Student: The target is a bacterial glycosyltransferase family 1 protein: MQKRIIDIDYQDTLDGPKGKLLADFMAATLKHGHDVRIASFGMVPRREKLIEIYGSFMASVLVVSKNTLIEGYAQTGAMMHDILVDDNPVVREDEAGFKDFCNRWVHPESATLIEELQDIARTELGFEWKPQVLEC

The starting nanobody, numbered sequentially, is: EVQLVESGGGLVQPGGSLRLSCAASDYLDSRYVIGWYRQAPGKGREFVAAINSKGRTNYADSVKGRFTISRDNSKNTVYLQMNSLRAEDTAVYYCAAFNRLIPTIDYWGQGTQVTVSS

The two are predicted to dock like this:
Amino acid sequence: MQKRIIDIDYQDTLDGPKGKLLADFMAATLKHGHDVRIASFGMVPRREKLIEIYGSFMASVLVVSKNTLIEGYAQTGAMMHDILVDDNPVVREDEAGFKDFCNRWVHPESATLIEELQDIARTELGFEWKPQVLEC
Amino acid sequence: EVQLVESGGGLVQPGGSLRLSCAASDYLDSRYVIGWYRQAPGKGREFVAAINSKGRTNYADSVKGRFTISRDNSKNTVYLQMNSLRAEDTAVYYCAAFNRLIPTIDYWGQGTQVTVSS
């Protein structure tokens, strides 16, 4: 199975109501040998705080600026992530956004989020993901 | 450590063709995009073409339709076929391995000179 890069947005995604579910997916993805980043335009908590909120696996999660990813795309014309979880994956209304630069984009508030992430795990990441039940 | 070695540069007349090769000393996994960049005297280094591990290609507008990037995975080698060469294509051409994860260029070749002149 080819190593993948999975980007998770922070604002209104990881810090939103599905954040703990997404954190579980991120941890499972790392465990199966893939790369996981938090990709954001805005402020992201320091690593120590991310570990406190989400768990020790956050020590292995990279934090990157979306501006740095835009520069990487400009330098290469290549996609900077393979899978994206983001509630607003566009740079500007009239341009291709981050969702257009990957194999798969998922909205964190999708009514079928768990099924979509399970399909991604099976088809793109090479494992079966079994999430915990959300309390809210 | 991975080394990138370019070859195939030279002197050619306008309208001519050259094929550049970039041989990698070791396998580069799916994090990497292999690309060609060029630098003319007194100018900055500019993007020319790139190819990812699945064979998807991207080109600068100035070379579209004239240049073709390709790869041979069995040889860890990337090629740049340059057709319809113009004087403005004169530059040192560099092969580079761009790590999408960081992101940054991890490895540069030493460069090969392409000169288009009558």

Tutor: All structures and outcomes here are computed predictions, untested by experiment.

Student: The first mutant combines S30R in CDR1 and R56I in CDR2. What happens?

Tutor: S30 rests against target Q2 and hydrogen-bonds to the K3 backbone, while R56 grazes target M79. Predicted binding is reduced. R30 bonds to Q2 but brings positive charge near target R4, and I56 makes no lasting contact. Repulsion may contribute, though either edit could be responsible.

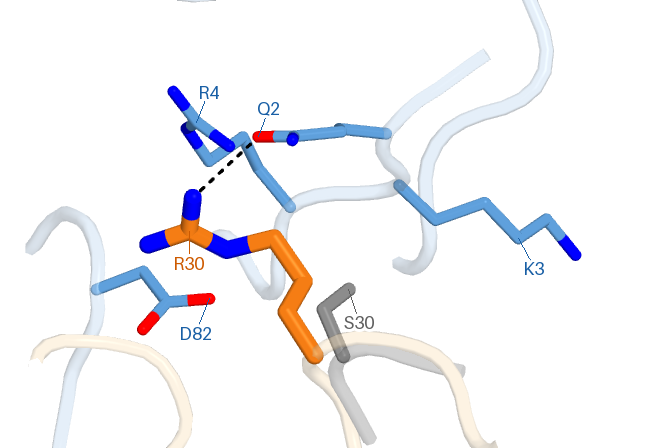
S30R beside target Q2, K3, R4 and D82, with the old side chain gray, the new one orange and target residues blue. Here and below, any dashes link polar atoms that lie close in one sampled model; the description keeps to bonds found in a majority of the models.

Student: What about S53G in CDR2?

Tutor: S53 only brushes target Q2. The edit is predicted to destabilize the complex. Glycine loses that touch, and the framework's Y37 loses its hydrogen bond to the target's Q75 backbone, perhaps because the loop loosens.

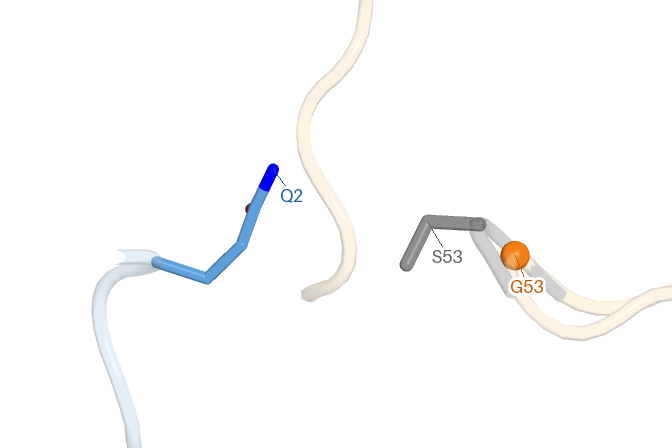
S53G near target Q2.

Student: And S53Y?

Tutor: Replacing the same lightly touching serine, it improves predicted binding. Tyrosine lies against target Q2, R4 and D82 and hydrogen-bonds to the latter two. Its long ring and hydroxyl probably bridge a gap that serine cannot. This mutant becomes the working design.

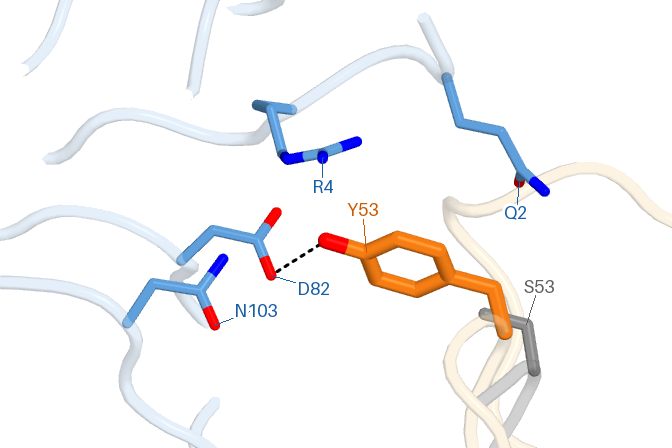
S53Y with target Q2, R4, D82 and N103.

Student: What do R100Q and I105L do in CDR3?

Tutor: R100 lies against target I5 and M80, forms a salt bridge with D82 and bonds to R37 through its backbone. I105 skims target Q75. Predicted binding is sharply reduced. Q100 keeps the backbone bond and meets target A78, but loses the salt bridge, a likely cost. L105 has no stable contact and may share the blame.

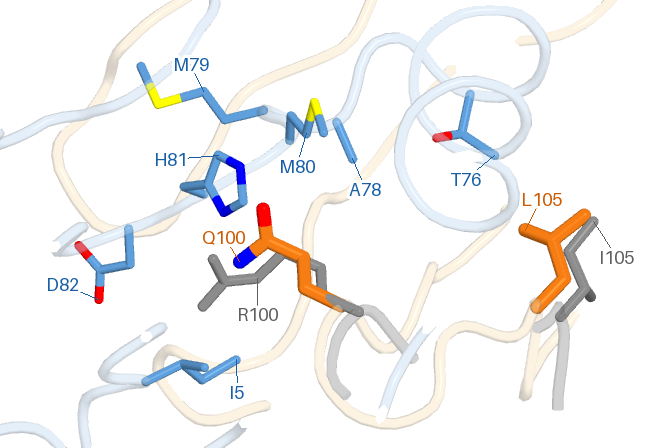
R100Q and I105L, with target I5, T76, M80 and D82.

Student: How does Y53T fare?

Tutor: Y53 spans target Q2, R4 and D82. The edit is predicted to destabilize the complex greatly. Threonine hydrogen-bonds only to Q2, apparently too short to reach the charged pair.

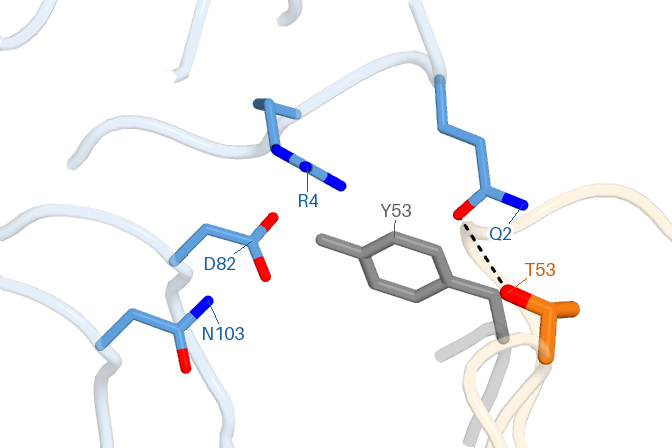
Y53T with target Q2, R4 and D82.

Student: What about A50E with T57L in CDR2?

Tutor: A50 just reaches target T76, and T57 has no regular partner. Predicted binding is heavily reduced, and no reliable bound arrangement emerges. Glutamate may put bulk and charge into a tight space, but there are no contacts to confirm that.

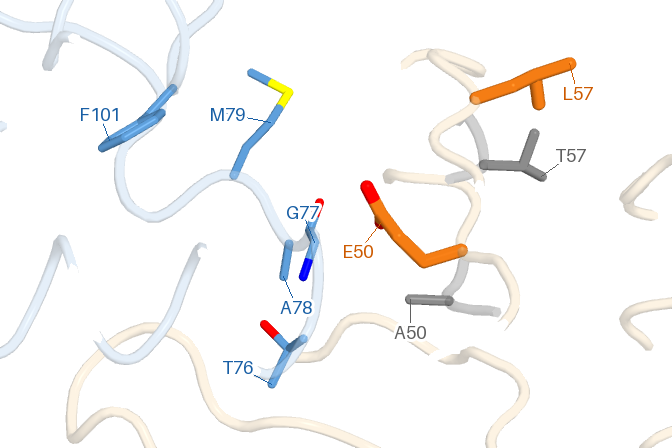
A50E and T57L near target T76, G77 and A78.

Student: And N58G, also in CDR2?

Tutor: N58 hydrogen-bonds to the backbone of target G77 and nestles against G77 and F101. Predicted binding is reduced. Glycine makes none of these contacts, suggesting that the amide helps hold this target loop.

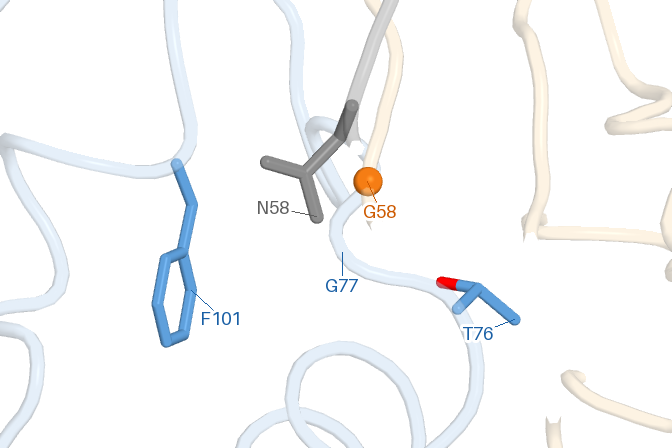
N58G with target T76, G77 and F101.

Student: Suppose N58D comes with R100L?

Tutor: N58 holds target G77, and R100 pairs with target D82. This mutant is predicted to destabilize the complex severely, leaving its placement uncertain. Aspartate lacks asparagine's side-chain hydrogen-bond donor and leucine lacks charge, so either could matter.

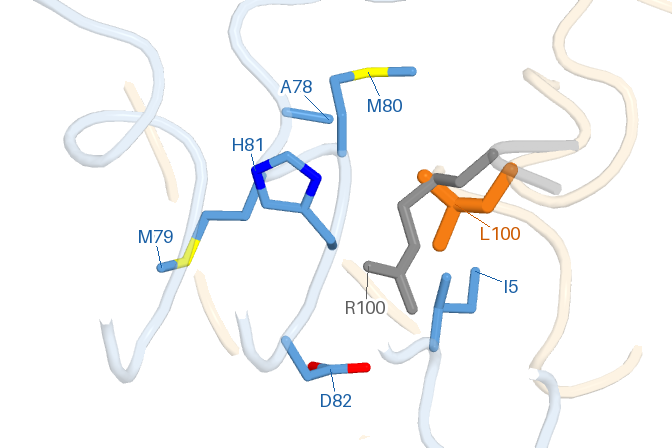
R100L with target I5, M80 and D82.

Student: What does P103Q do in CDR3?

Tutor: P103 sits against target T68, L69 and M80. Predicted binding is reduced. Glutamine keeps T68 and L69 but loses M80, and binder F98 leaves target G72. Proline's compact, rigid ring probably helps seat the loop against this helix.

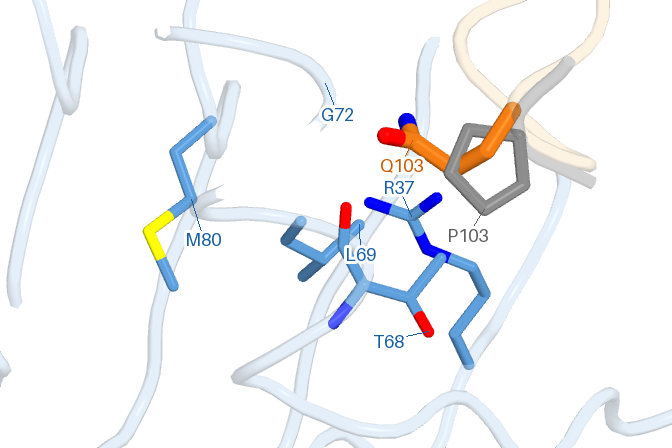
P103Q with target T68, L69, G72 and M80.

Student: How about Y53G with L101Y?

Tutor: Y53 bonds to target R4 and D82. Binder L101, in CDR3, contacts target I5, D35, R37 and L62, with a backbone bond to R37. Predicted binding is greatly reduced. Y101 retains these contacts and adds a hydrogen bond to the target's V36 backbone, while G53 merely brushes Q2. Losing Y53 could explain the drop, so L101Y's own effect is unclear.

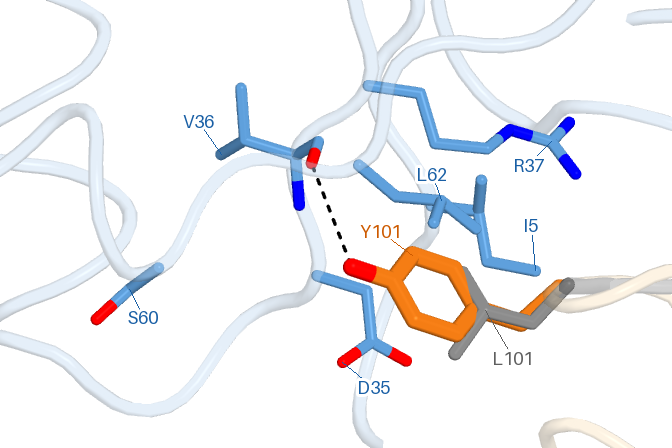
L101Y with target I5, D35, V36, R37 and L62.

Student: What about Y27G in CDR1 with R56F?

Tutor: Y27 grazes target Q2, and R56 now leans on target D100 and F101. The pair is predicted to destabilize the complex. G27 loses contact, F56 settles against target M79 and K99, and binder N58 loses its bond to target G77. That lost bond may matter, but neither edit is isolated.

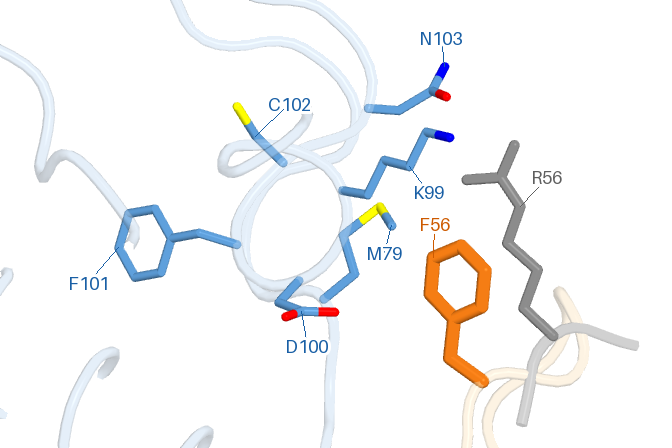
R56F with target M79, K99, D100 and F101.

Student: And K54R with R56D, both in CDR2?

Tutor: K54 hydrogen-bonds to target N103 but sits near the like-charged R4, while R56 touches target D100 and F101. Predicted binding is improved. R54 keeps the bond, also rests against N103, and shows no close approach to R4's charge. D56 has no steady partner. A better fit at 54 is plausible, but the credit belongs to the pair. Both edits join S53Y in the working design.

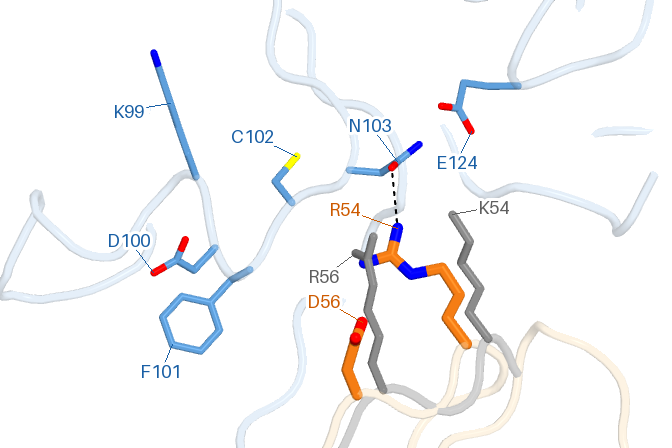
K54R and R56D with target K99, D100, F101 and N103.

Student: What happens with Y53G and P103F?

Tutor: Y53 covers target Q2, R4 and D82, and P103 meets target T68, L69 and M80. A large reduction in binding is predicted. F103 keeps proline's partners and adds target V64, but G53 loses all contact. The missing tyrosine is a likely cause, although phenylalanine could also disturb CDR3.

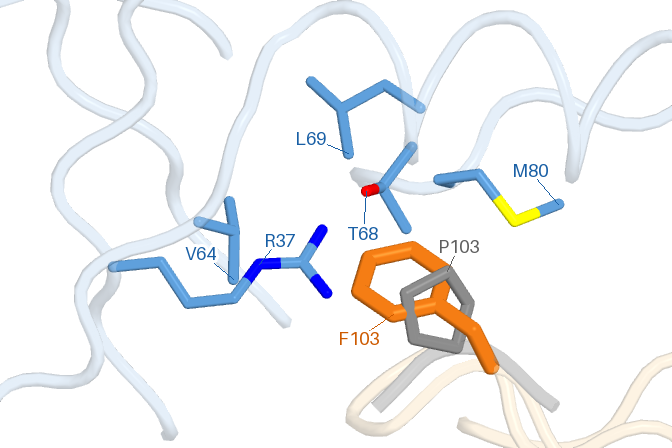
P103F with target V64, T68, L69 and M80.

Student: How do N58L and I102V fare?

Tutor: N58 bonds to target G77, while I102 in CDR3 skims target R37 and V64. Together the edits are predicted to destabilize the complex strongly. L58 still touches G77 but cannot make the hydrogen bond, and V102 only brushes V64. This fits a need for the amide at 58, though valine may contribute.

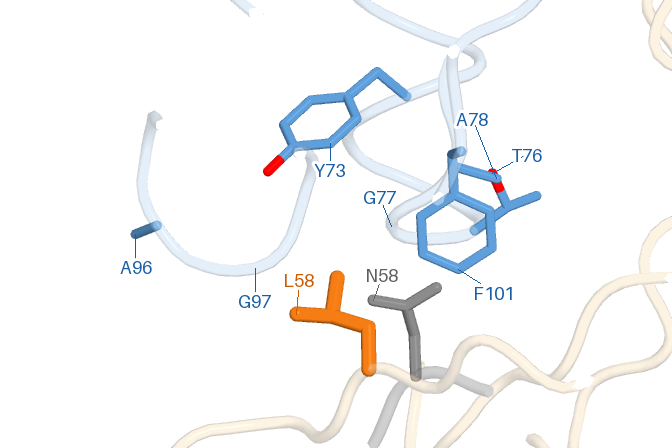
N58L with target T76, G77, A78 and F101.

Student: What about R100Q alone?

Tutor: R100 contacts target I5, M80, R37 and D82. Predicted binding is sharply reduced. Glutamine retains I5 and the backbone bond to R37, yet loses M80 and the D82 salt bridge. With the edit isolated, the inference is firmer: this site seems to need arginine's reach and positive charge.

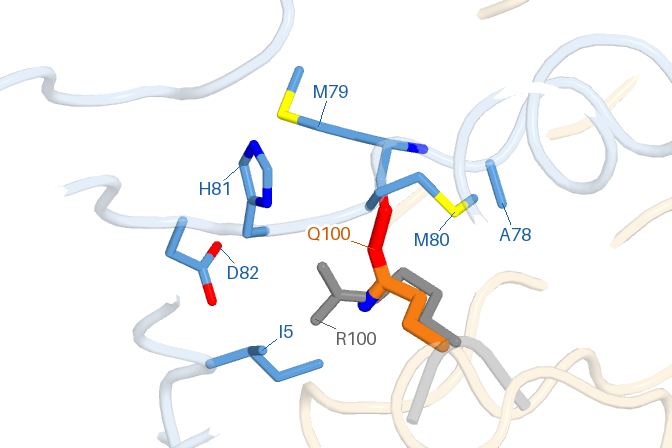
R100Q with target I5, M80 and D82.

Student: And R100Y with L101F?

Tutor: R100 pairs with target D82, and L101 lies across the target's strands at I5, D35, R37 and L62. Predicted binding is severely reduced, with no dependable pose. Tyrosine cannot form the salt bridge, and two adjacent rings may also crowd the site.

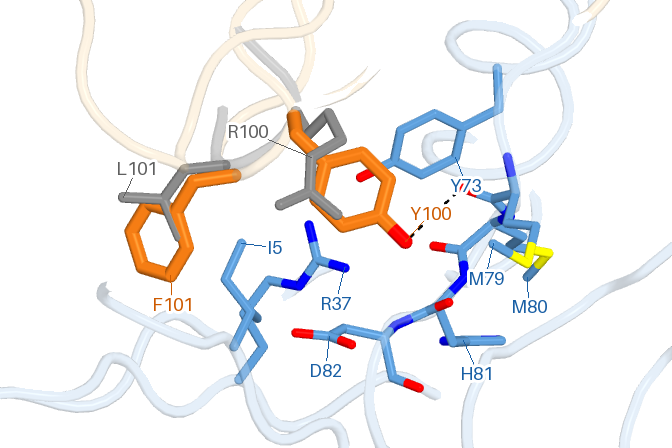
R100Y and L101F with target I5, R37, M80 and D82.

Student: What if R100Y comes with Y27D?

Tutor: Y27 lightly touches target Q2, and R100 supplies the salt bridge to target D82. The mutant is predicted to destabilize the complex greatly, and its position on the target is unresolved. Losing arginine probably suffices, so this says little about D27.

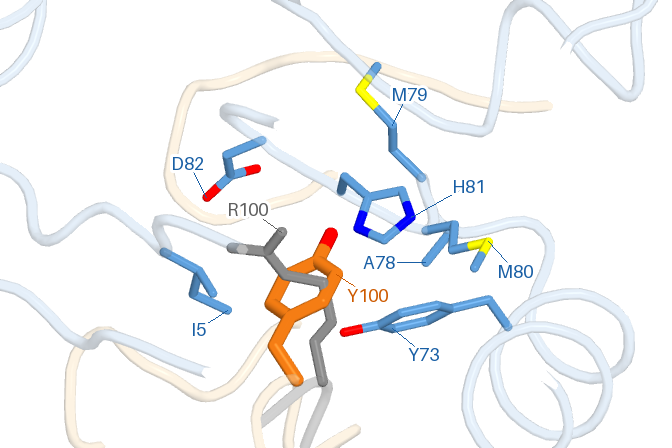
R100Y with target I5, M80 and D82.

Student: What about V33A in CDR1 with L101I?

Tutor: V33 rests on target T76 and A78, and L101 on target I5, D35, R37 and L62. Predicted binding is much reduced. A33 hardly reaches A78, while I101 keeps its backbone bond but no longer packs against R37 or L62. A smaller side chain and an earlier branch each seem to loosen the fit, in unknown proportions.

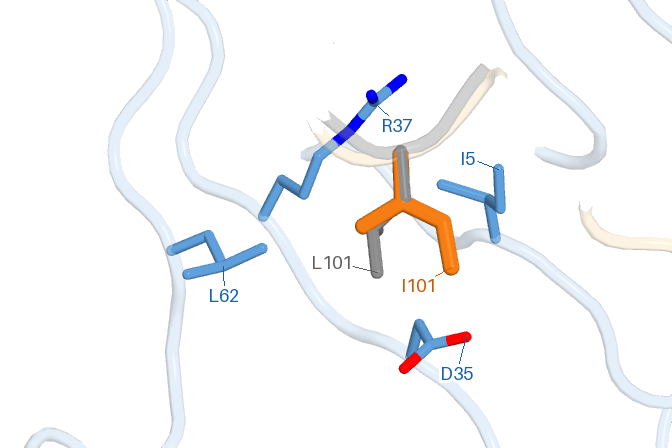
L101I with target I5, D35, R37 and L62.

Student: Which design is best overall?

Tutor: The working design with S53Y, K54R and R56D, whose predicted binding is improved over the start and whose interface is confidently modelled: EVQLVESGGGLVQPGGSLRLSCAASDYLDSRYVIGWYRQAPGKGREFVAAINYRGDTNYADSVKGRFTISRDNSKNTVYLQMNSLRAEDTAVYYCAAFNRLIPTIDYWGQGTQVTVSS

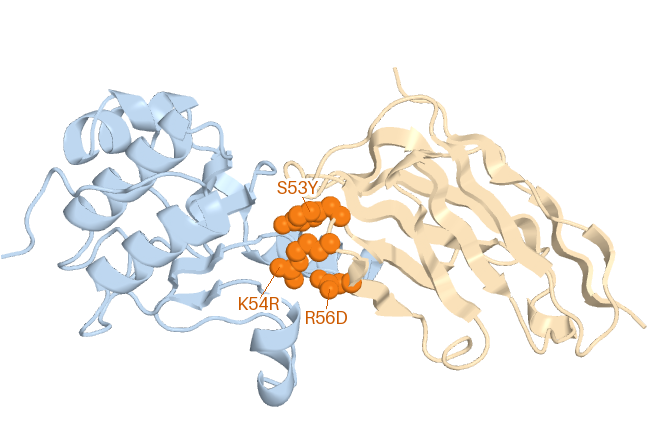
The final complex, with the target pale blue, the binder pale orange and side chains that differ from the start as orange spheres.

Student: So what does this target want from a binder?

Tutor: The predictions favor engaging target D82 twice, through a salt bridge from binder R100 and a hydrogen bond from Y53, which also covers target Q2 and R4. They favor asparagine at 58 for the target's G77 backbone and compact proline at 103 against target T68, L69 and M80. Single edits support all four.

Leucine at 101 against the target's strands, and small or modest nonpolar residues at 50 and 33 near target T76, look suitable, but that evidence comes from paired edits, as does the support for R54 with D56. Binder Y37, F47 and F98 line the target's helix around Q75 and T76, though they are never varied.

The predictions argue against neutral residues at 100, short ones at 53, losing the amide at 58, and possibly crowding target R4 with positive charge. An extra contact in one place does not guarantee better predicted binding when an anchor is lost in another.